# Reshaping a nanobody against PilL

The nanobody covers a strand of the bacterial integrating conjugative element protein PilL (PFGI-1 class), along with nearby helices and loops. This surface mixes nonpolar side chains with charged ones.

Target sequence: MRNMLSKALCALLLIPAMSFAQDLSTPKPYIIDPLALYARTVYPEDVTTVGEAIRYLLEPTGYQLVTAYPAPSDAISLVNQRIPPIAKVHRTMPVIDAVQLLIGLDNWVVIDRNHKLISVSEKKS

Starting nanobody: QLQLVESGGGLVQAGGSMRLSCAASRNLIDEAVGWHRQAPGKQRELVAKISDGGTEYADSVKGRFTISRDNTKNTVYLQMNSLKVEDTAVYYCAAEIARRNEFYWGQGTQVTVSS

Modelled complex:
Amino acid sequence: MRNMLSKALCALLLIPAMSFAQDLSTPKPYIIDPLALYARTVYPEDVTTVGEAIRYLLEPTGYQLVTAYPAPSDAISLVNQRIPPIAKVHRTMPVIDAVQLLIGLDNWVVIDRNHKLISVSEKKS
Amino acid sequence: QLQLVESGGGLVQAGGSMRLSCAASRNLIDEAVGWHRQAPGKQRELVAKISDGGTEYADSVKGRFTISRDNTKNTVYLQMNSLKVEDTAVYYCAAEIARRNEFYWGQGTQVTVSS
């Protein structure tokens, strides 16, 4: 009842799977980081606030912009600002970098990758 | 990109001890890493932070909690001693990546302290 040829073939087929298991020490639930995908920094005419622009950029990524509790309490004031002219550079860049450009260098992009949430906050140091 | 995974939470009796771990997907040697917590109906608050400037603690946990890191394992720990019912919350690991203006949260781990 023991098929030695069958056991040998199964062992050879399992070796490639062991190579993938070596990366399990790092918790990476994604093959591709959606926030690293490239987007254009060109917004529809009816998109006028930072929050509207962020939501527009996030639409294909599966991330949601959150501004209410438990997001940072200063998020709502940041997202209600008008889109700064510097953010309309008409370039292709990663989504995460376009969000940073919209909120300015003095502000954090706040990321929850496990729930696919984005928020923003002022740096407080 | 950075991912953070918390572990070690659970149920513990008041006066007990528990150690939380935050595993990072990459090296955090030069970054500020902290533990935050959020109790039901309350705002998320900083509990402890470790950075190049040392450690800092919320007043409510000083002398009971200790933050540390093991850079060889890309892991930050929170040792919690003399636990109180008031320490019941979801505990989040967070990292500040200053050179990219990014702040990352883990998904959280529940700590429940029973009387």

All structures and binding outcomes here come from computation, and none has been measured. Numbering is sequential along each chain and follows no antibody scheme.

Initially, the binder's CDR3 loop and the framework just after it pair backbone to backbone with target Val109 and Ile111. Every mutation is in the binder, and each mutant is compared with its parent, the best design so far.

## CDR3 along the target strand

Problem: Arg100 forms a salt bridge with target Asp97, while Asn101 hydrogen-bonds to target Leu105, Val109 and Lys123. What happens with Arg100 to Lys and Asn101 to Asp?

Solution: The pair is predicted to be severely damaging. No reliable pose emerges. Asp lacks Asn's side-chain hydrogen-bond donor, which may matter, but either mutation could be responsible.

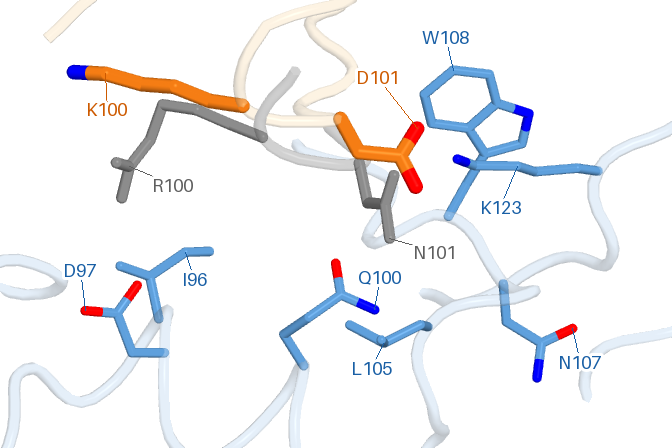
Arg100 to Lys and Asn101 to Asp on the parent's pose, with old side chains gray, new ones orange and target residues, including Asp97 and Lys123, blue. In every panel, a dashed line is a polar contact in that particular model; the text counts only contacts that most of the models share.

Problem: Ala98 grazes target Trp108 and Lys123, Arg100 pairs with target Asp97, and Tyr104 rests against target Ile111 and Arg113. What about Ala98 to Val, Arg100 to Asn and Tyr104 to Glu?

Solution: This mutant is predicted to bind far more weakly. Its placement is uncertain, plausibly because a positive charge and an aromatic ring disappear together.

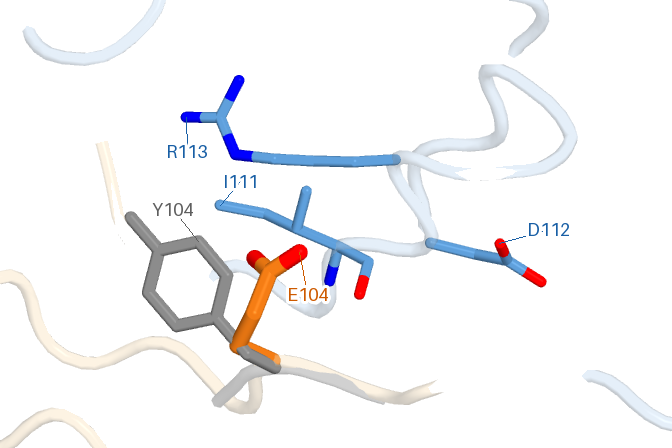
Tyr104 to Glu on the parent's pose, near target Ile111 and Arg113.

Problem: Glu102 and Tyr104 touch target Ile111, and Phe103 covers target Trp108 and Val110. How do Glu102 to Met, Phe103 to Ile and Tyr104 to Phe fare?

Solution: They are predicted to be strongly deleterious, leaving no dependable pose. Losing the ring at 103 is one possible cause.

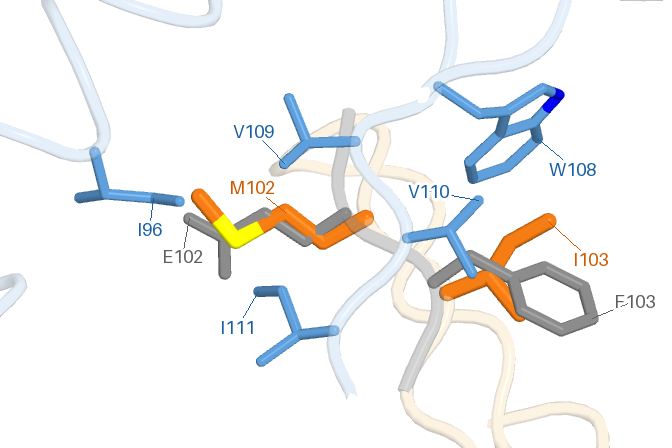
Phe103 to Ile and Glu102 to Met, near target Trp108, Val110 and Ile111.

Problem: What does Phe103 to Tyr do alone, where the ring meets target Trp108 and Val110?

Solution: It is predicted to boost binding, and the mutant becomes the parent. Tyr keeps the same packing and backbone bonds, while hydrogen bonds from binder Lys42 to target Tyr69 and binder Asn101 to target Leu105 disappear. These contacts do not explain the gain.

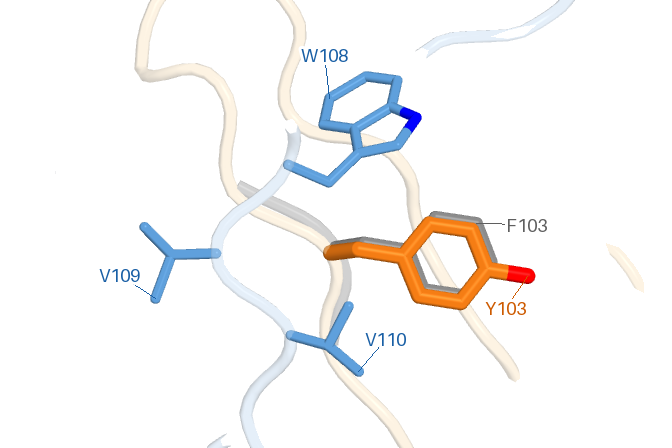
Phe103 to Tyr, beside target Trp108, Val109 and Val110.

Problem: Tyr103 now lies against target Trp108 and Val110. What follows from Tyr103 to Trp?

Solution: The mutation is predicted to diminish binding. The binder adopts a different pose, with its new ring contacting target Pro70, Val110 and Leu117, among others, and position 103 loses its backbone pairing. Trp may be too bulky for the original arrangement.

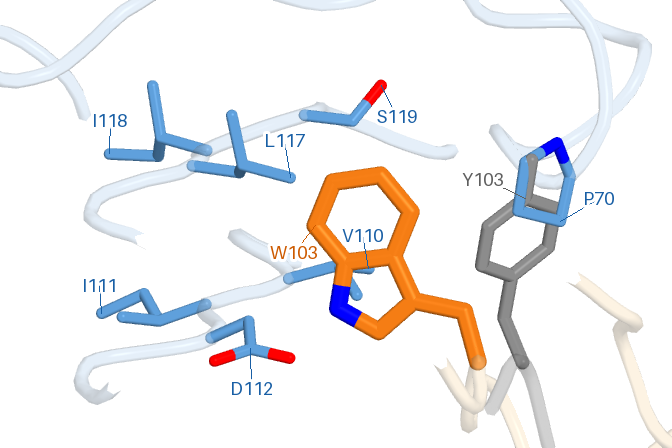
Tyr103 to Trp, with the parent overlaid on the mutant's pose, near target Pro70, Val110 and Leu117.

## The strand and the neighbouring lysine

Problem: Glu31 in CDR1 has no stable contact, Asn101 bonds to target Val109 and Lys123, and Tyr103 covers target Trp108 and Val110. What comes of Glu31 to Asp, Asn101 to Gly and Tyr103 to Phe?

Solution: The combination is predicted to be highly damaging, and no trustworthy pose results. Gly removes a hydrogen-bonding side chain and may make the paired backbone too flexible.

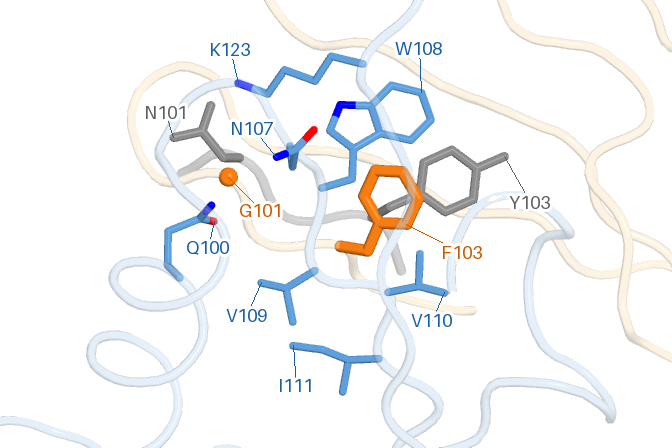
Tyr103 to Phe and Asn101 to Gly, near target Trp108, Val109 and Lys123.

Problem: Ala98 brushes target Trp108 and Lys123, and Tyr104 contacts target Ile111. What do Ala98 to Asp and Tyr104 to Trp bring?

Solution: The mutant is predicted to bind more weakly. Asp98 gains a salt bridge with target Lys123, and Trp104 touches target Ile111 and Arg113. However, the pose shifts, and hydrogen bonds from binder Gln1 to target Arg113 and binder Arg44 to target Tyr69 vanish, perhaps outweighing the gains.

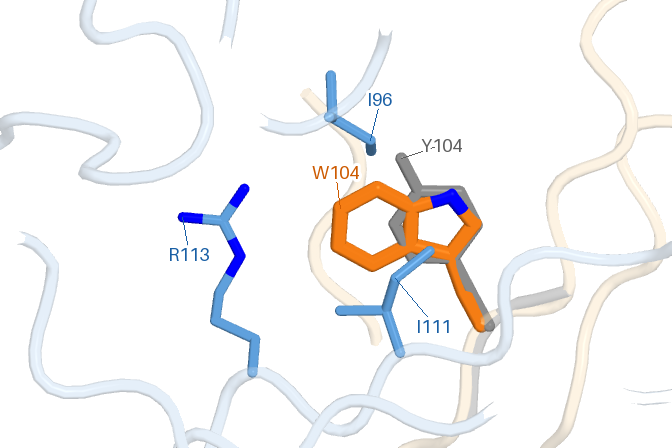
Tyr104 to Trp, beside target Ile96, Ile111 and Arg113.

Problem: Ile97 skims target Trp108, Asn101 bonds to target Val109 and Lys123, and Tyr103 covers target Trp108 and Val110. What about Ile97 to Val, Asn101 to Asp and Tyr103 to Leu?

Solution: Together they are predicted to diminish binding sharply. Val97 still skims target Trp108, and Asp101 forms a salt bridge with target Lys123. Leu103 keeps the backbone pairing but loses target Trp108, suggesting that aromatic packing matters here.

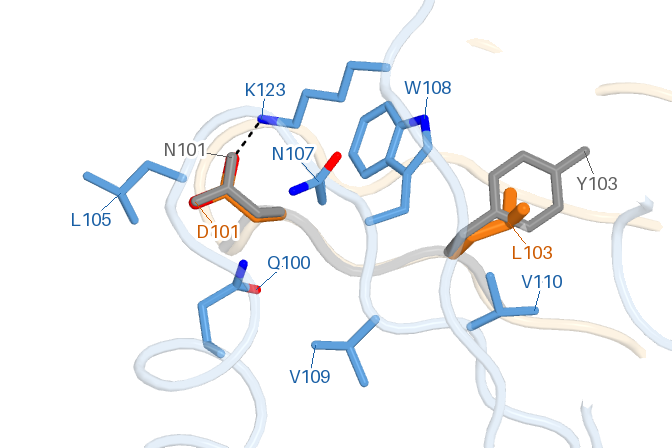
Asn101 to Asp and Tyr103 to Leu, near target Trp108, Val110 and Lys123.

Problem: Glu31 lacks a steady partner, Ala98 grazes target Trp108 and Lys123, and Tyr103 meets target Trp108 and Val110. How do Glu31 to Asp, Ala98 to Asp and Tyr103 to Phe fare?

Solution: They are predicted to be beneficial, and all three carry forward. Asp98 adds a salt bridge and a backbone hydrogen bond with target Lys123, Phe103 preserves the packing, and Asp31 has no lasting contact. Binder Asn101 regains its bond to target Leu105, while binder Gln1 loses its bond to target Arg113. The new charge pair may help, though its effect is not isolated.

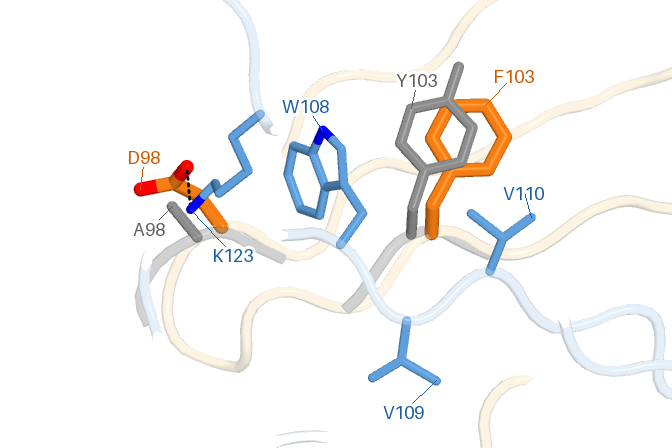
Tyr103 to Phe and Ala98 to Asp, near target Trp108 and Lys123.

Problem: Asn101 bonds to target Leu105, Val109 and Lys123, and Phe103 sits against target Trp108 and Val110. What follows from Asn101 to Gly and Phe103 to Ile?

Solution: The mutant is predicted to bind much more weakly and cannot be placed reliably. It probably gives up both polar and aromatic support for the strand pairing.

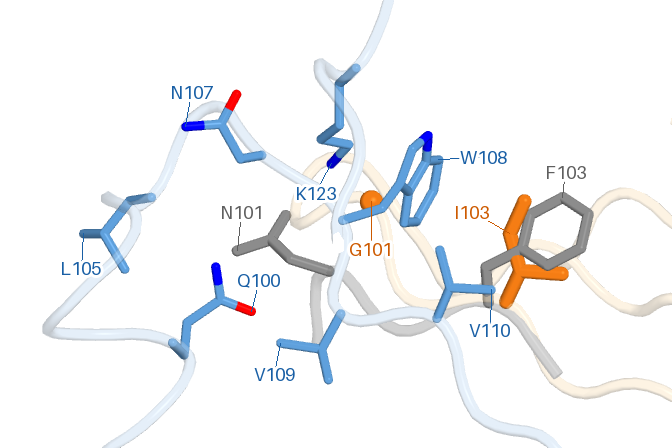
Asn101 to Gly and Phe103 to Ile on the parent's pose, near target Leu105, Trp108 and Lys123.

## Around the target's tryptophan

Problem: Glu102 touches target Ile96 and Ile111, Phe103 covers target Trp108 and Val110, and Tyr104 meets target Ile111. What happens with Glu102 to Asp, Phe103 to Leu and Tyr104 to Phe?

Solution: These mutations are predicted to be strongly deleterious. No convincing pose remains, and the missing ring at 103 is again a suspect.

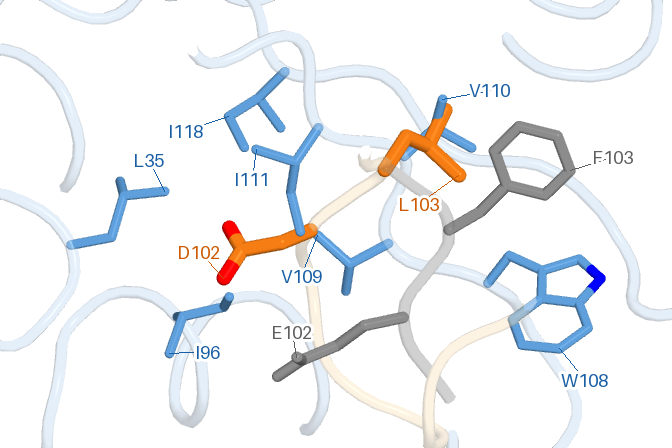
Phe103 to Leu and Glu102 to Asp on the parent's pose, near target Ile96, Trp108 and Ile111.

Problem: Glu96 leans against target Trp108. What does Glu96 to Ile do?

Solution: This single mutation is predicted to be severely damaging. Without a reliable pose the reason is uncertain, but a branched nonpolar side chain may lack the reach or polarity needed here.

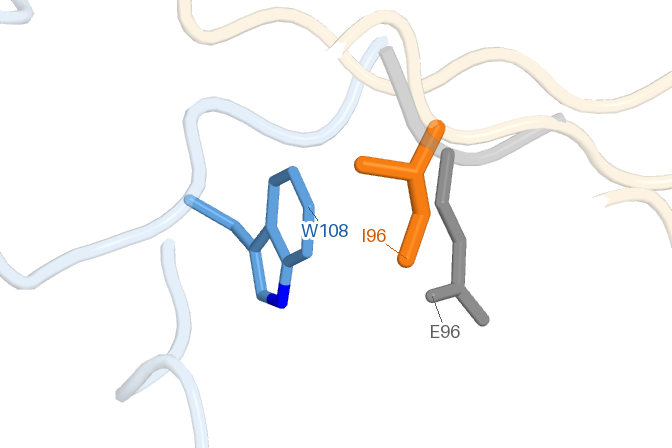
Glu96 to Ile on the parent's pose, beside target Trp108.

Problem: Glu96 and Phe103 both contact target Trp108. What about Glu96 to Asp with Phe103 to Tyr?

Solution: The pair is predicted to diminish binding greatly, leaving the pose unresolved. Since Tyr103 is favorable in an earlier parent, Asp96 is the likelier cause, suggesting that charge alone cannot replace Glu's length.

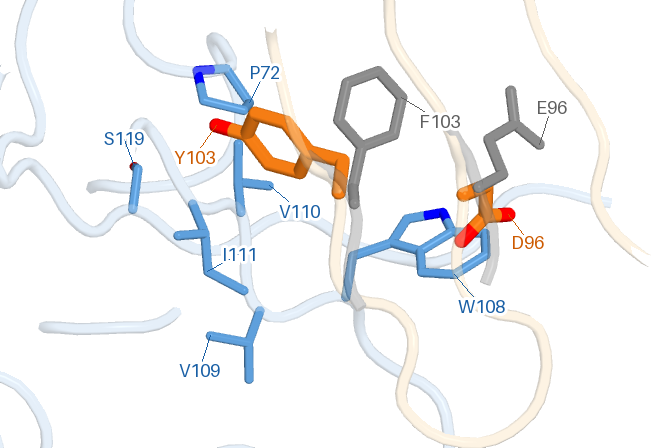
Phe103 to Tyr and Glu96 to Asp on the parent's pose, near target Trp108 and Val110.

## The flanks of the paired strand, and CDR1

Problem: Val33 has no stable contact, Asp98 pairs with target Lys123, and Glu102 touches target Ile96 and Ile111. What comes of Val33 to Met, Asp98 to Ser and Glu102 to Leu?

Solution: The mutant is predicted to bind more weakly. Met33 finds no steady partner, Ser98 keeps the backbone bond without the salt bridge, and Leu102 retains only target Ile96. Binder Asn101 also loses its bond to target Leu105. Any of these losses could contribute.

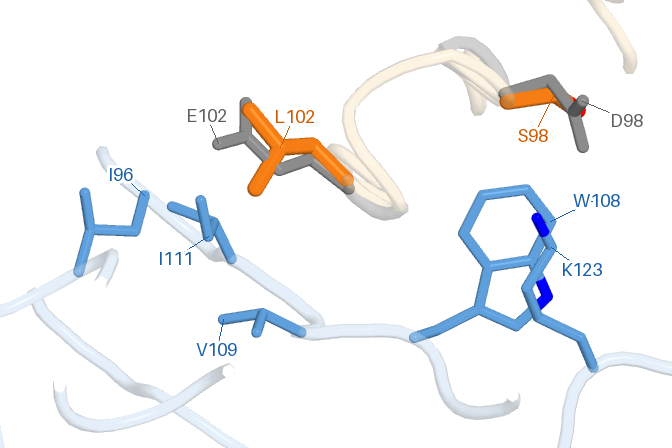
Glu102 to Leu and Asp98 to Ser, near target Ile96, Ile111 and Lys123.

Problem: Glu102 lies against target Ile96 and Ile111. How does Glu102 to Ile fare alone?

Solution: It is predicted to be deleterious. Both contacts persist and binder Lys42 gains a bond to target Tyr69, but the salt bridge between binder Arg100 and target Asp97 disappears. Ile may disturb the neighbouring loop geometry.

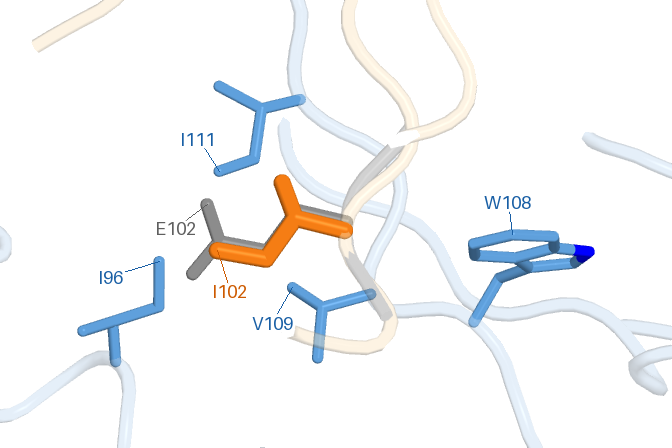
Glu102 to Ile, beside target Ile96 and Ile111.

Problem: Asp98 pairs with target Lys123, and Phe103 covers target Trp108 and Val110. What do Asp98 to Gly and Phe103 to Tyr bring?

Solution: The pair is predicted to be roughly neutral, so the parent stays. Gly98 only grazes target Trp108 and Lys123, while Tyr103 keeps the ring contacts. A gain from Tyr might offset the lost salt bridge.

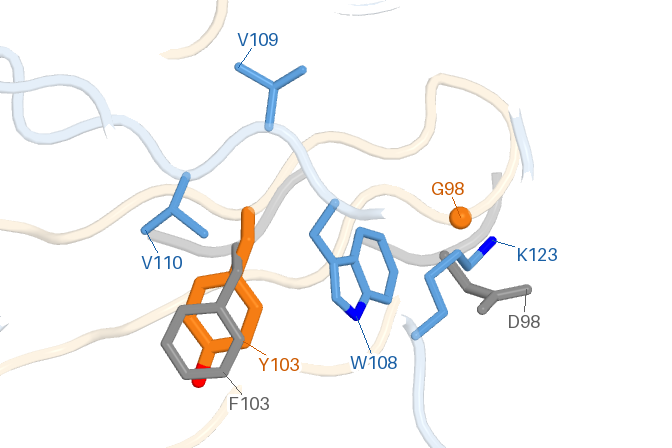
Phe103 to Tyr and Asp98 to Gly, near target Trp108, Val110 and Lys123.

Problem: Ile29 in CDR1 has no lasting contact, and Tyr104 rests on target Ile111. What follows from Ile29 to Asp and Tyr104 to Trp?

Solution: The pair is predicted to be advantageous, and both are kept. Asp29 has no steady partner and Trp104 still meets target Ile111, so the contacts leave the gain unexplained. Trp104 also appears in an earlier, unfavorable mutant, so its value may depend on context.

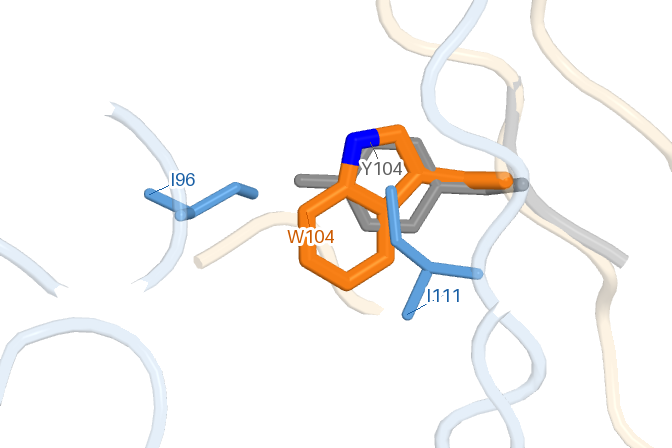
Tyr104 to Trp, beside target Ile96 and Ile111.

## The whole interface

This last mutant is the best overall and is predicted to bind far more tightly than the start, with a confidently modelled interface. It carries Ile29 to Asp, Glu31 to Asp, Ala98 to Asp and Tyr104 to Trp.

Final nanobody: QLQLVESGGGLVQAGGSMRLSCAASRNLDDDAVGWHRQAPGKQRELVAKISDGGTEYADSVKGRFTISRDNTKNTVYLQMNSLKVEDTAVYYCAAEIDRRNEFWWGQGTQVTVSS

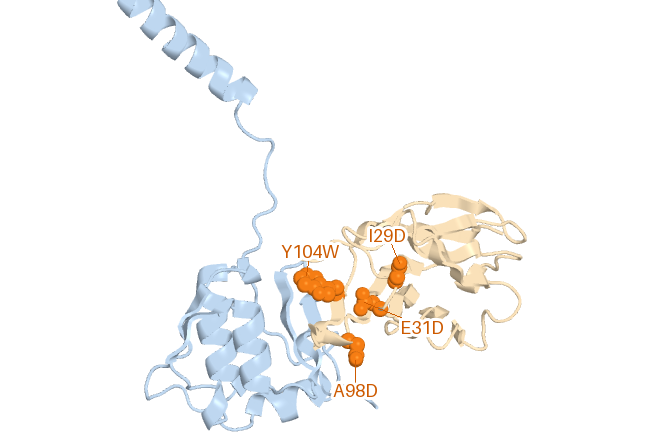
The final complex, with the target pale blue, the binder pale orange and side chains that differ from the start as orange spheres.

The predictions favor a binder whose residues 101, 103 and 105 pair with the backbone of target Val109 and Ile111. They favor Phe or Tyr at 103 against target Trp108 and Val110, a full-length Glu at 96, and Glu over Ile at 102.

Combined mutations give less direct support to hydrogen-bonding Asn at 101, Arg at 100 facing target Asp97, Asp at 98 facing target Lys123, and an aromatic ring at 104 on target Ile111. The predictions disfavor Ile or Asp at 96, Gly or Asp at 101, and Trp or an aliphatic side chain at 103.